The target is the RNA polymerase II subunit A C-terminal domain phosphatase SSU72, from Bacillariophyta.

Target sequence: MPPVTSHHSRNQPAHHSRHHHHHHHHLNSNPYLARLPRPSTPPGLPPPSSKRRESKLSFGVVCSSNINRSMEGHVVLGNAGLRVESYGTGTSVRLPGKSALEPRVFKFGTPYEEMYNSLAATPEDEAFFTHNGVLQLCRRGAAVKTAPQRWQDMSSDFIATHDVVIAFEERIYDAVVEDLQTREPTESFEPIHVICLDTKDNPHEAKLQGRVALELCWLLEAADDLVVEAPGIVESFQDERMTHTQIKVLYQLCYL

Starting minibinder sequence: PTRREVAEALERRLKQPQLSPETRAAIRAYLAEEERKNAEGGYGDEELSKEEVIAIYRRFKRQ

Predicted structure:
């Protein structure tokens, strides 16, 4: 599929002529898109570089509870063949309950299957949590991994294996950056590119969030020197999308 | 890691576009002193302990 495009296309207007279209030129206004395979090849690996070390980036995707957005991102990126892990930054795993005042709360590390069984313990609860979609979220998580993982609980050596971390809200992005900045460095002192894709809380926009993340990850995978290129890639990605979506994109490079 | 390997890691950080001027200057001063010491030979091949490596990186992690 053609990639979705950025919002703020300030590139040279076509001069005097009034507009007459179009949305398909989004691909042409982002110079980093030229590095990707054309749309007839849905998921693509970047072409091999003859002089680069053979490596693929490792991605982390993060939300609060490691149930919804980070698991959507995990599934979408994993299905595209990318190396991905997922996390939450909250103090607990919080799921919608029967009312806003009664969320269902679990510790990180509780298996998704156990959460499922707890929420489906009676026929009344099973019917309710089937209807509100929470049981399906638990079942999806169980198909990907055993349990939600807390970002702050992972060892620094493990976290340092990630090249790129995508947070789906600004508050979660801030928590990841703060955590990385307060940790002791590792012996490898590796760069970790932290990106926020802060999608407006709109059901239609949230549903596209995993695809937006995937398209950005493809651009990052195609980079020759990510430390040098990532700010430009992210800026061009955001500029292209400013006219169509309300996605705020933030970027910071951390070392660990 | 050797002293050379640690210096190389800090040199890679200088490529970062968004590095603060203070951190950039501190890294350059560190690297200049390391180069001066290595002029005697063999210094860059000296192995550093884990604790020494982490202490060096801690000096420059901010920003």

All structures and binding effects described here come from computation rather than measurement.

The first mutant combines Leu10Val, Lys50Arg and Val53Phe, and it is predicted to diminish binding sharply. In the starting binder, Leu10 on helix 1 rests against target Phe189, while Lys50 and Val53 on helix 3 touch target Glu187. The mutant cannot be placed reliably on the target. A shorter residue at 10 might leave a gap, and a ring at 53 might crowd the target loop, but the effects cannot be separated. The starting design remains the incumbent.

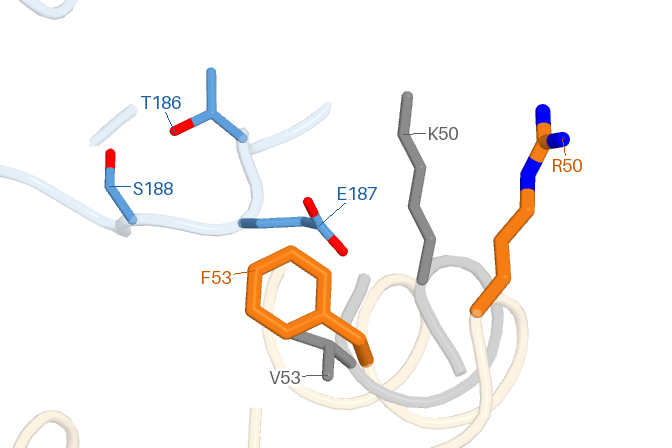
Lys50Arg and Val53Phe are overlaid on the earlier pose, with old side chains gray, new ones orange, and target Thr186, Glu187 and Ser188 blue. In every panel, a dashed line is a polar contact in that particular model; the text counts only contacts that most of the models share.

Pairing Lys50Arg with Tyr57Phe, both on helix 3, leaves predicted binding about level. Arg50 keeps the contact with target Glu187 and adds salt bridges to it and to target Asp157. Phe57 lies against target Pro185, Glu187 and Phe189, as tyrosine did. The added charge pairs bring no net benefit, perhaps because water competes for them, and the incumbent stays.

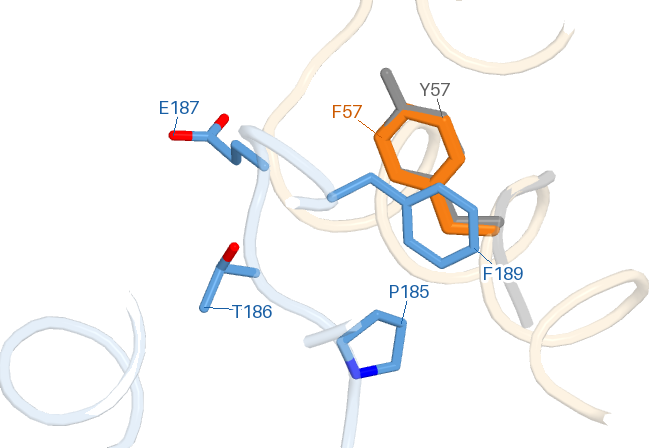
Tyr57Phe is shown beside target Pro185, Thr186, Glu187 and Phe189.

Arg13Met with Tyr57Phe is predicted to boost binding. Both positions keep their partners, which for Met13 on helix 1 are target Phe189 and Tyr255. An uncharged, flexible side chain plausibly suits these rings better. Elsewhere, binder Arg12 gains a hydrogen bond to the backbone of target Phe189 and a contact with target Pro191, and binder Pro1 reaches target Glu187. Binder Lys61 loses its hydrogen bond to target Gln181 and its contact with target Leu256. Both mutations enter the new incumbent.

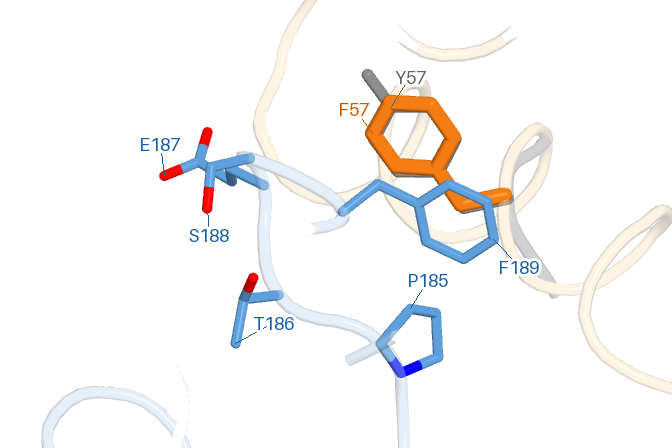
Tyr57Phe appears with the target loop from Pro185 to Phe189.

Val53Thr, on helix 3, brings a predicted boost in binding and is carried forward. Threonine touches target Glu187 just as valine did, so the contacts do not explain the gain. A hydroxyl may simply be a better neighbour than a methyl group for a charged residue.

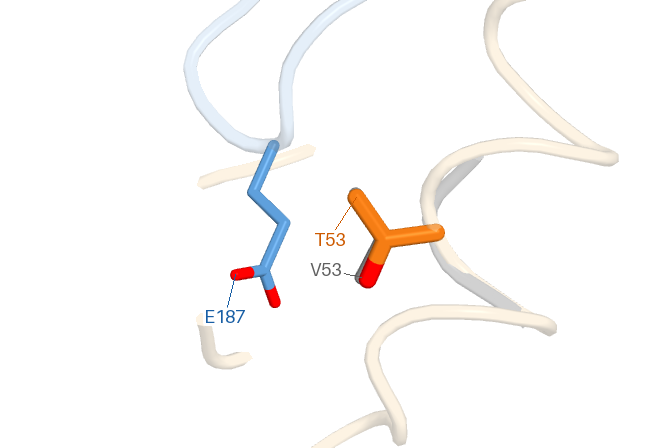
Val53Thr is shown next to target Glu187.

Together, Met13Trp and Gln63His are expected to diminish binding greatly. Trp13 still meets target Phe189 and Tyr255, and the binder's terminal residue 63 has no lasting contact in either form. Binder Arg58 gains a contact with target Pro185, but binder Arg12 loses its hydrogen bond to target Phe189 and its contacts with target Pro191 and Val227. The bulky indole may displace its neighbour, although neither mutation is tested alone. Both are dropped.

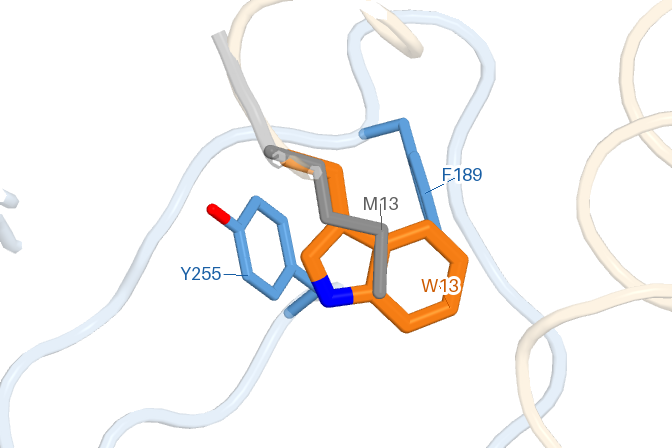
Met13Trp is drawn with target Phe189 and Tyr255.

For Arg12Tyr with Met13Arg, the prediction is much diminished binding. In the incumbent, Arg12 bonds to the backbone of target Phe189, forms a salt bridge with target Glu190, and leans on target Pro191 and Val227. Tyrosine keeps only the last of these and adds a hydrogen bond to target Asp225. Arg13 holds target Tyr255 but not Phe189. The binder shifts, separating its Pro1 from target Glu187 and its Gln16 from target Tyr255. Losing the arginine network at 12 is a likely contributor, and the incumbent stands.

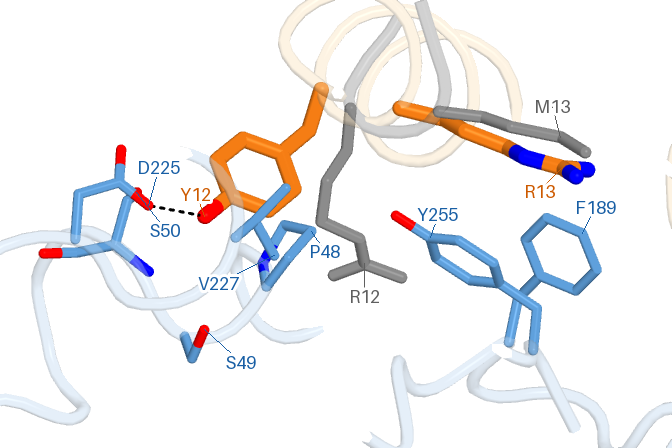
Arg12Tyr and Met13Arg appear among target residues including Phe189, Asp225, Val227 and Tyr255.

The mutant carrying Leu10Lys, Gln18His and Ile54Val is predicted to diminish binding severely and is set aside. The original residues touch target Phe189, Pro231 and Pro185, respectively, and no dependable bound structure emerges for their replacements. Pushing a charge into the hydrophobic contact at binder position 10 could be costly, but the other mutations may share the blame.

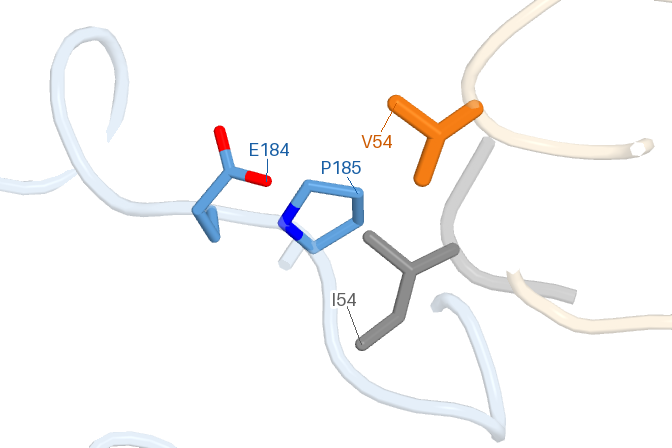
Ile54Val is superimposed on the earlier pose near target Glu184 and Pro185.

The reversion Phe57Tyr makes little difference to predicted binding. The ring still covers target Pro185, Glu187 and Phe189, and tyrosine adds a hydrogen bond to the backbone of that glutamate. The bond may only repay the cost of taking the hydroxyl out of water. The incumbent keeps Phe57.

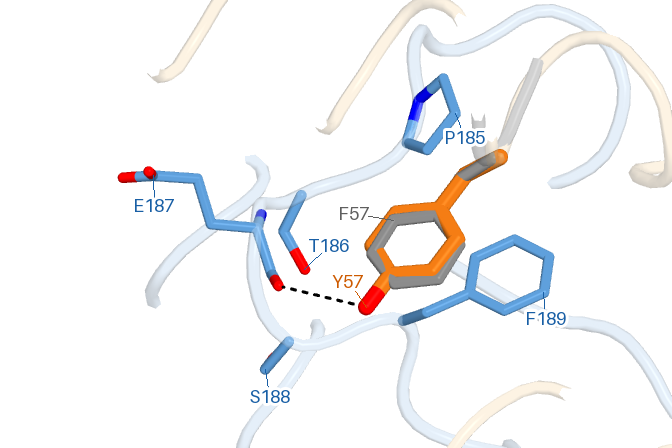
Phe57Tyr is shown along target residues Pro185 to Phe189.

With Arg12Phe and Lys50Phe, computed binding diminishes steeply, so neither is kept. The model finds no trustworthy placement for this mutant. A phenyl ring cannot reproduce the polar bonds from binder Arg12 to target Phe189 and Glu190, and replacing binder Lys50 removes a positive charge beside target Glu187. Either loss could matter along this acidic stretch.

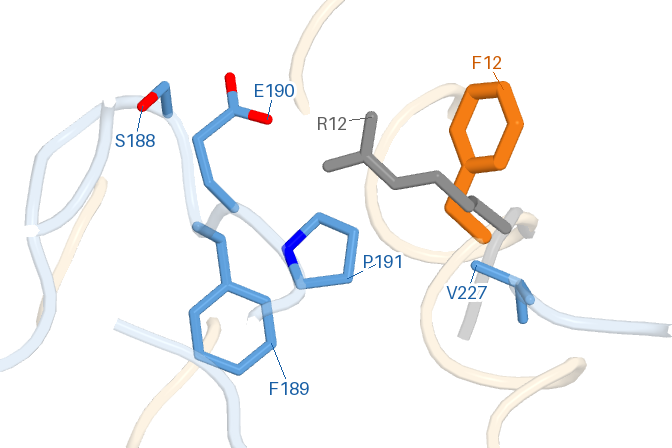
Arg12Phe is overlaid on the earlier pose with target Phe189, Glu190, Pro191 and Val227.

Ile54Val alone is predicted to leave binding essentially unchanged, and the incumbent retains isoleucine. Valine is one carbon smaller but still reaches target Pro185 from helix 3. This tolerance suggests that the loss seen when it accompanied Leu10Lys and Gln18His came from those mutations or from the combination.

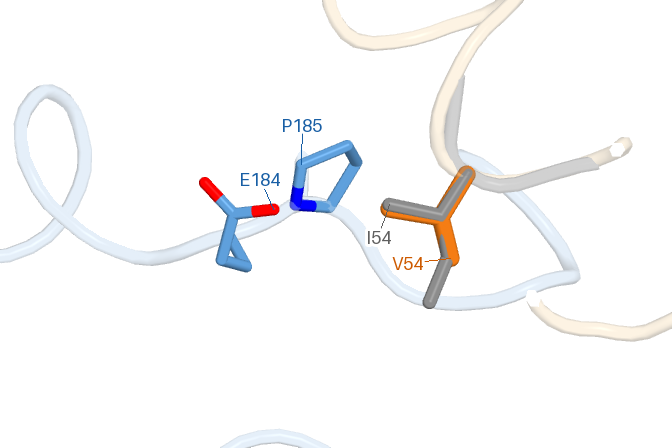
Ile54Val is drawn beside target Glu184 and Pro185.

Gln16Trp, in the loop after helix 1, is predicted to diminish binding by a wide margin. Glutamine lies against target Leu253 and Tyr255 and hydrogen bonds to the latter. Tryptophan leaves that tyrosine and touches target Val227, Tyr251 and Leu253, and the binder moves on the target. In this sequence, the large ring apparently cannot be housed without disturbing the overall fit. The incumbent is unchanged.

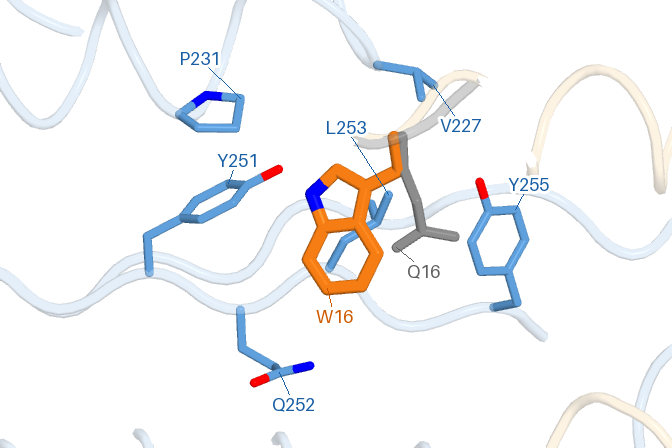
Gln16Trp appears with target Val227, Pro231, Tyr251, Leu253 and Tyr255.

Arg12Leu strongly diminishes modelled binding and is discarded. Leucine retains the contact with target Val227 but loses those with target Phe189, Glu190 and Pro191, and the binder adopts a different pose. This single mutation is the clearest sign that a hydrophobic side chain cannot stand in for arginine's charge and hydrogen bonding here.

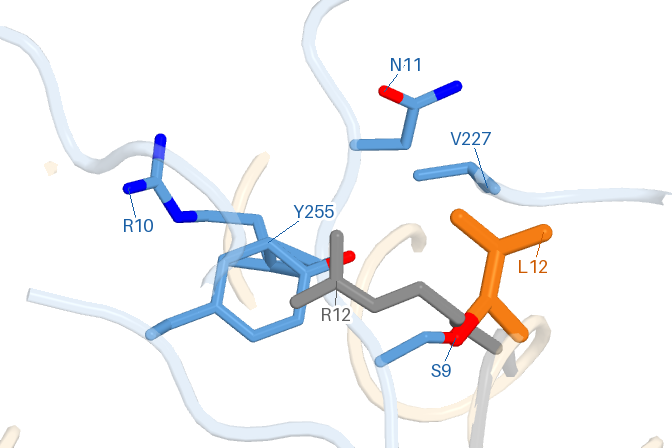
Arg12Leu is shown with the old binder laid onto the new pose, near target Ser9, Arg10, Asn11, Val227 and Tyr255.

Gln16Met is expected to diminish binding. Methionine preserves the contacts with target Leu253 and Tyr255 but gives up the hydrogen bond. The backbone of binder Arg12 now bonds to target Tyr255, while that arginine loses its links to target Phe189 and Pro191, and binder Pro1 leaves target Glu187. The glutamine's bond may help hold helix 1 in register, and Gln16 stays in the incumbent.

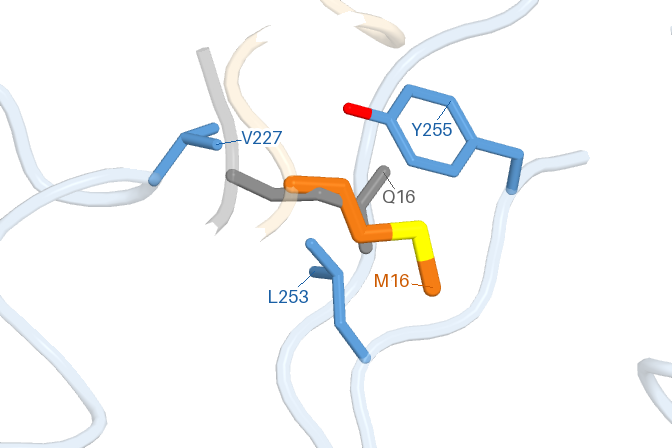
Gln16Met is drawn with target Val227, Leu253 and Tyr255.

Combining Gln16Trp, Ile27Leu and Phe57Tyr is predicted to boost binding, and all three pass into the incumbent. Trp16 trades glutamine's hold on target Tyr255 for a broad contact with target Val227, Pro231, Tyr251 and Leu253, including a hydrogen bond to Tyr251. Tyr57 keeps the ring contacts and adds its bond to the backbone of target Glu187. Position 27, on helix 2, makes no persistent target contact before or after. Individually, Gln16Trp was strongly unfavourable and Phe57Tyr neutral, so context matters. Leu27 might adjust the binder's own packing to seat the tryptophan, but no mutant isolates it.

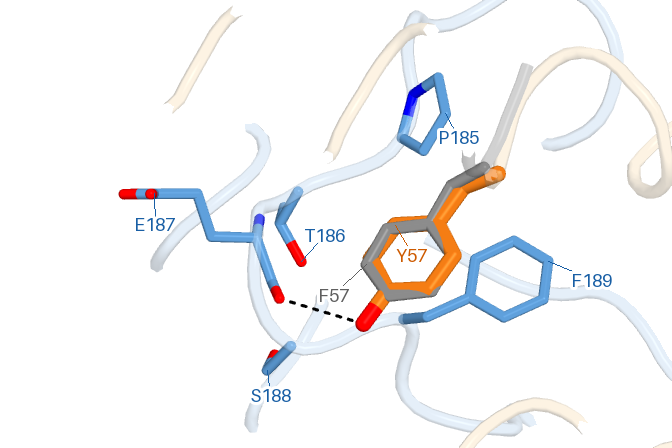
Phe57Tyr is displayed against target Pro185, Thr186, Glu187, Ser188 and Phe189.

Ile54Val, Tyr57Phe and Gln63Arg together are predicted to diminish binding drastically, and the incumbent holds. Its Ile54 touches target Pro185, and its Tyr57 makes a hydrogen bond to target Glu187 that a phenyl ring cannot. The mutant yields no reliable complex, so contacts cannot explain the size of the loss. The swaps at 54 and 57 were each about neutral earlier, which points to Arg63, the combination or the altered background.

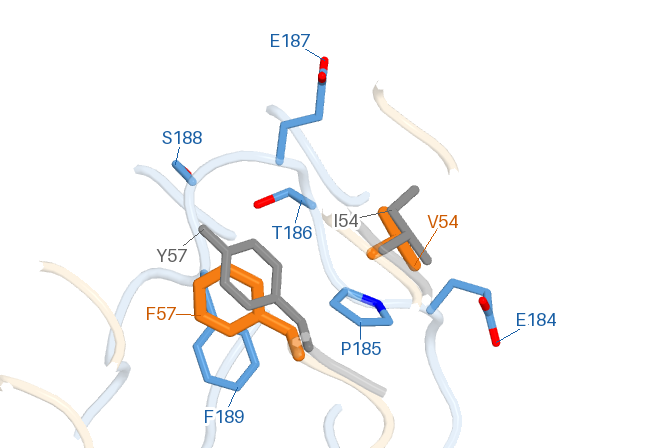
Tyr57Phe and Ile54Val are overlaid on the earlier pose beside target residues Glu184 to Phe189.

The best design overall carries Arg13Met, Gln16Trp, Ile27Leu and Val53Thr, with position 57 back at its original tyrosine. It is predicted to bind far better than the start, and its interface is modelled with confidence.

Final sequence: PTRREVAEALERMLKWPQLSPETRAALRAYLAEEERKNAEGGYGDEELSKEETIAIYRRFKRQ

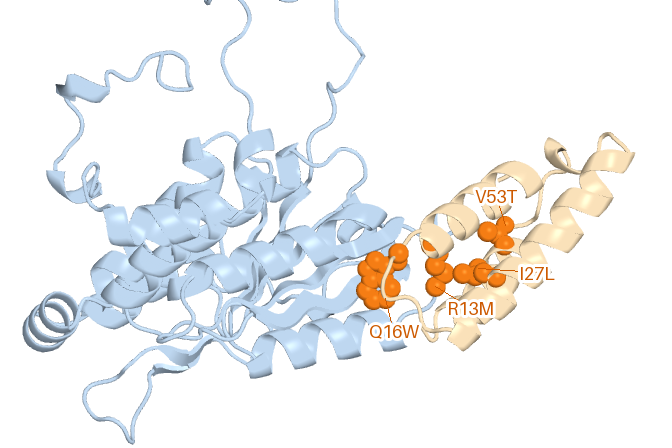
The whole final complex shows the target in pale blue and the binder in pale orange, with side chains that differ from the start as orange spheres.

The predictions favor a binder that surrounds target Phe189 with nonpolar surface: leucine at 10, methionine at 13 and an aromatic ring at 57, with tyrosine the safer choice alongside Trp16. They also favor arginine at 12, which engages both the target backbone and target Glu190. Every mutant that replaces it fares far worse.

Along helix 3, the favored arrangement puts Lys50 and a small polar Thr53 beside target Glu187, and a branched aliphatic residue at 54 on target Pro185. Binder Arg58 pairs with target Glu184, and binder Lys61 bonds to the backbone of target Leu180, Arg183 and Tyr255, though neither is tested by mutation. At the second patch, binder Lys15 pairs with target Asp225, binder Pro17 and Gln18 meet target Pro231, and tryptophan at 16 is favored only in the company of Leu27 and Tyr57.

The predictions argue against hydrophobic or aromatic residues at binder position 12, and against side chains at 16 that are left without a hydrogen bond. More tentatively, because the evidence comes from combined mutations, they discourage shrinking or charging Leu10, placing bulky rings at 13, 50 or 53, and assuming that separately tolerated mutations will remain harmless in a new setting.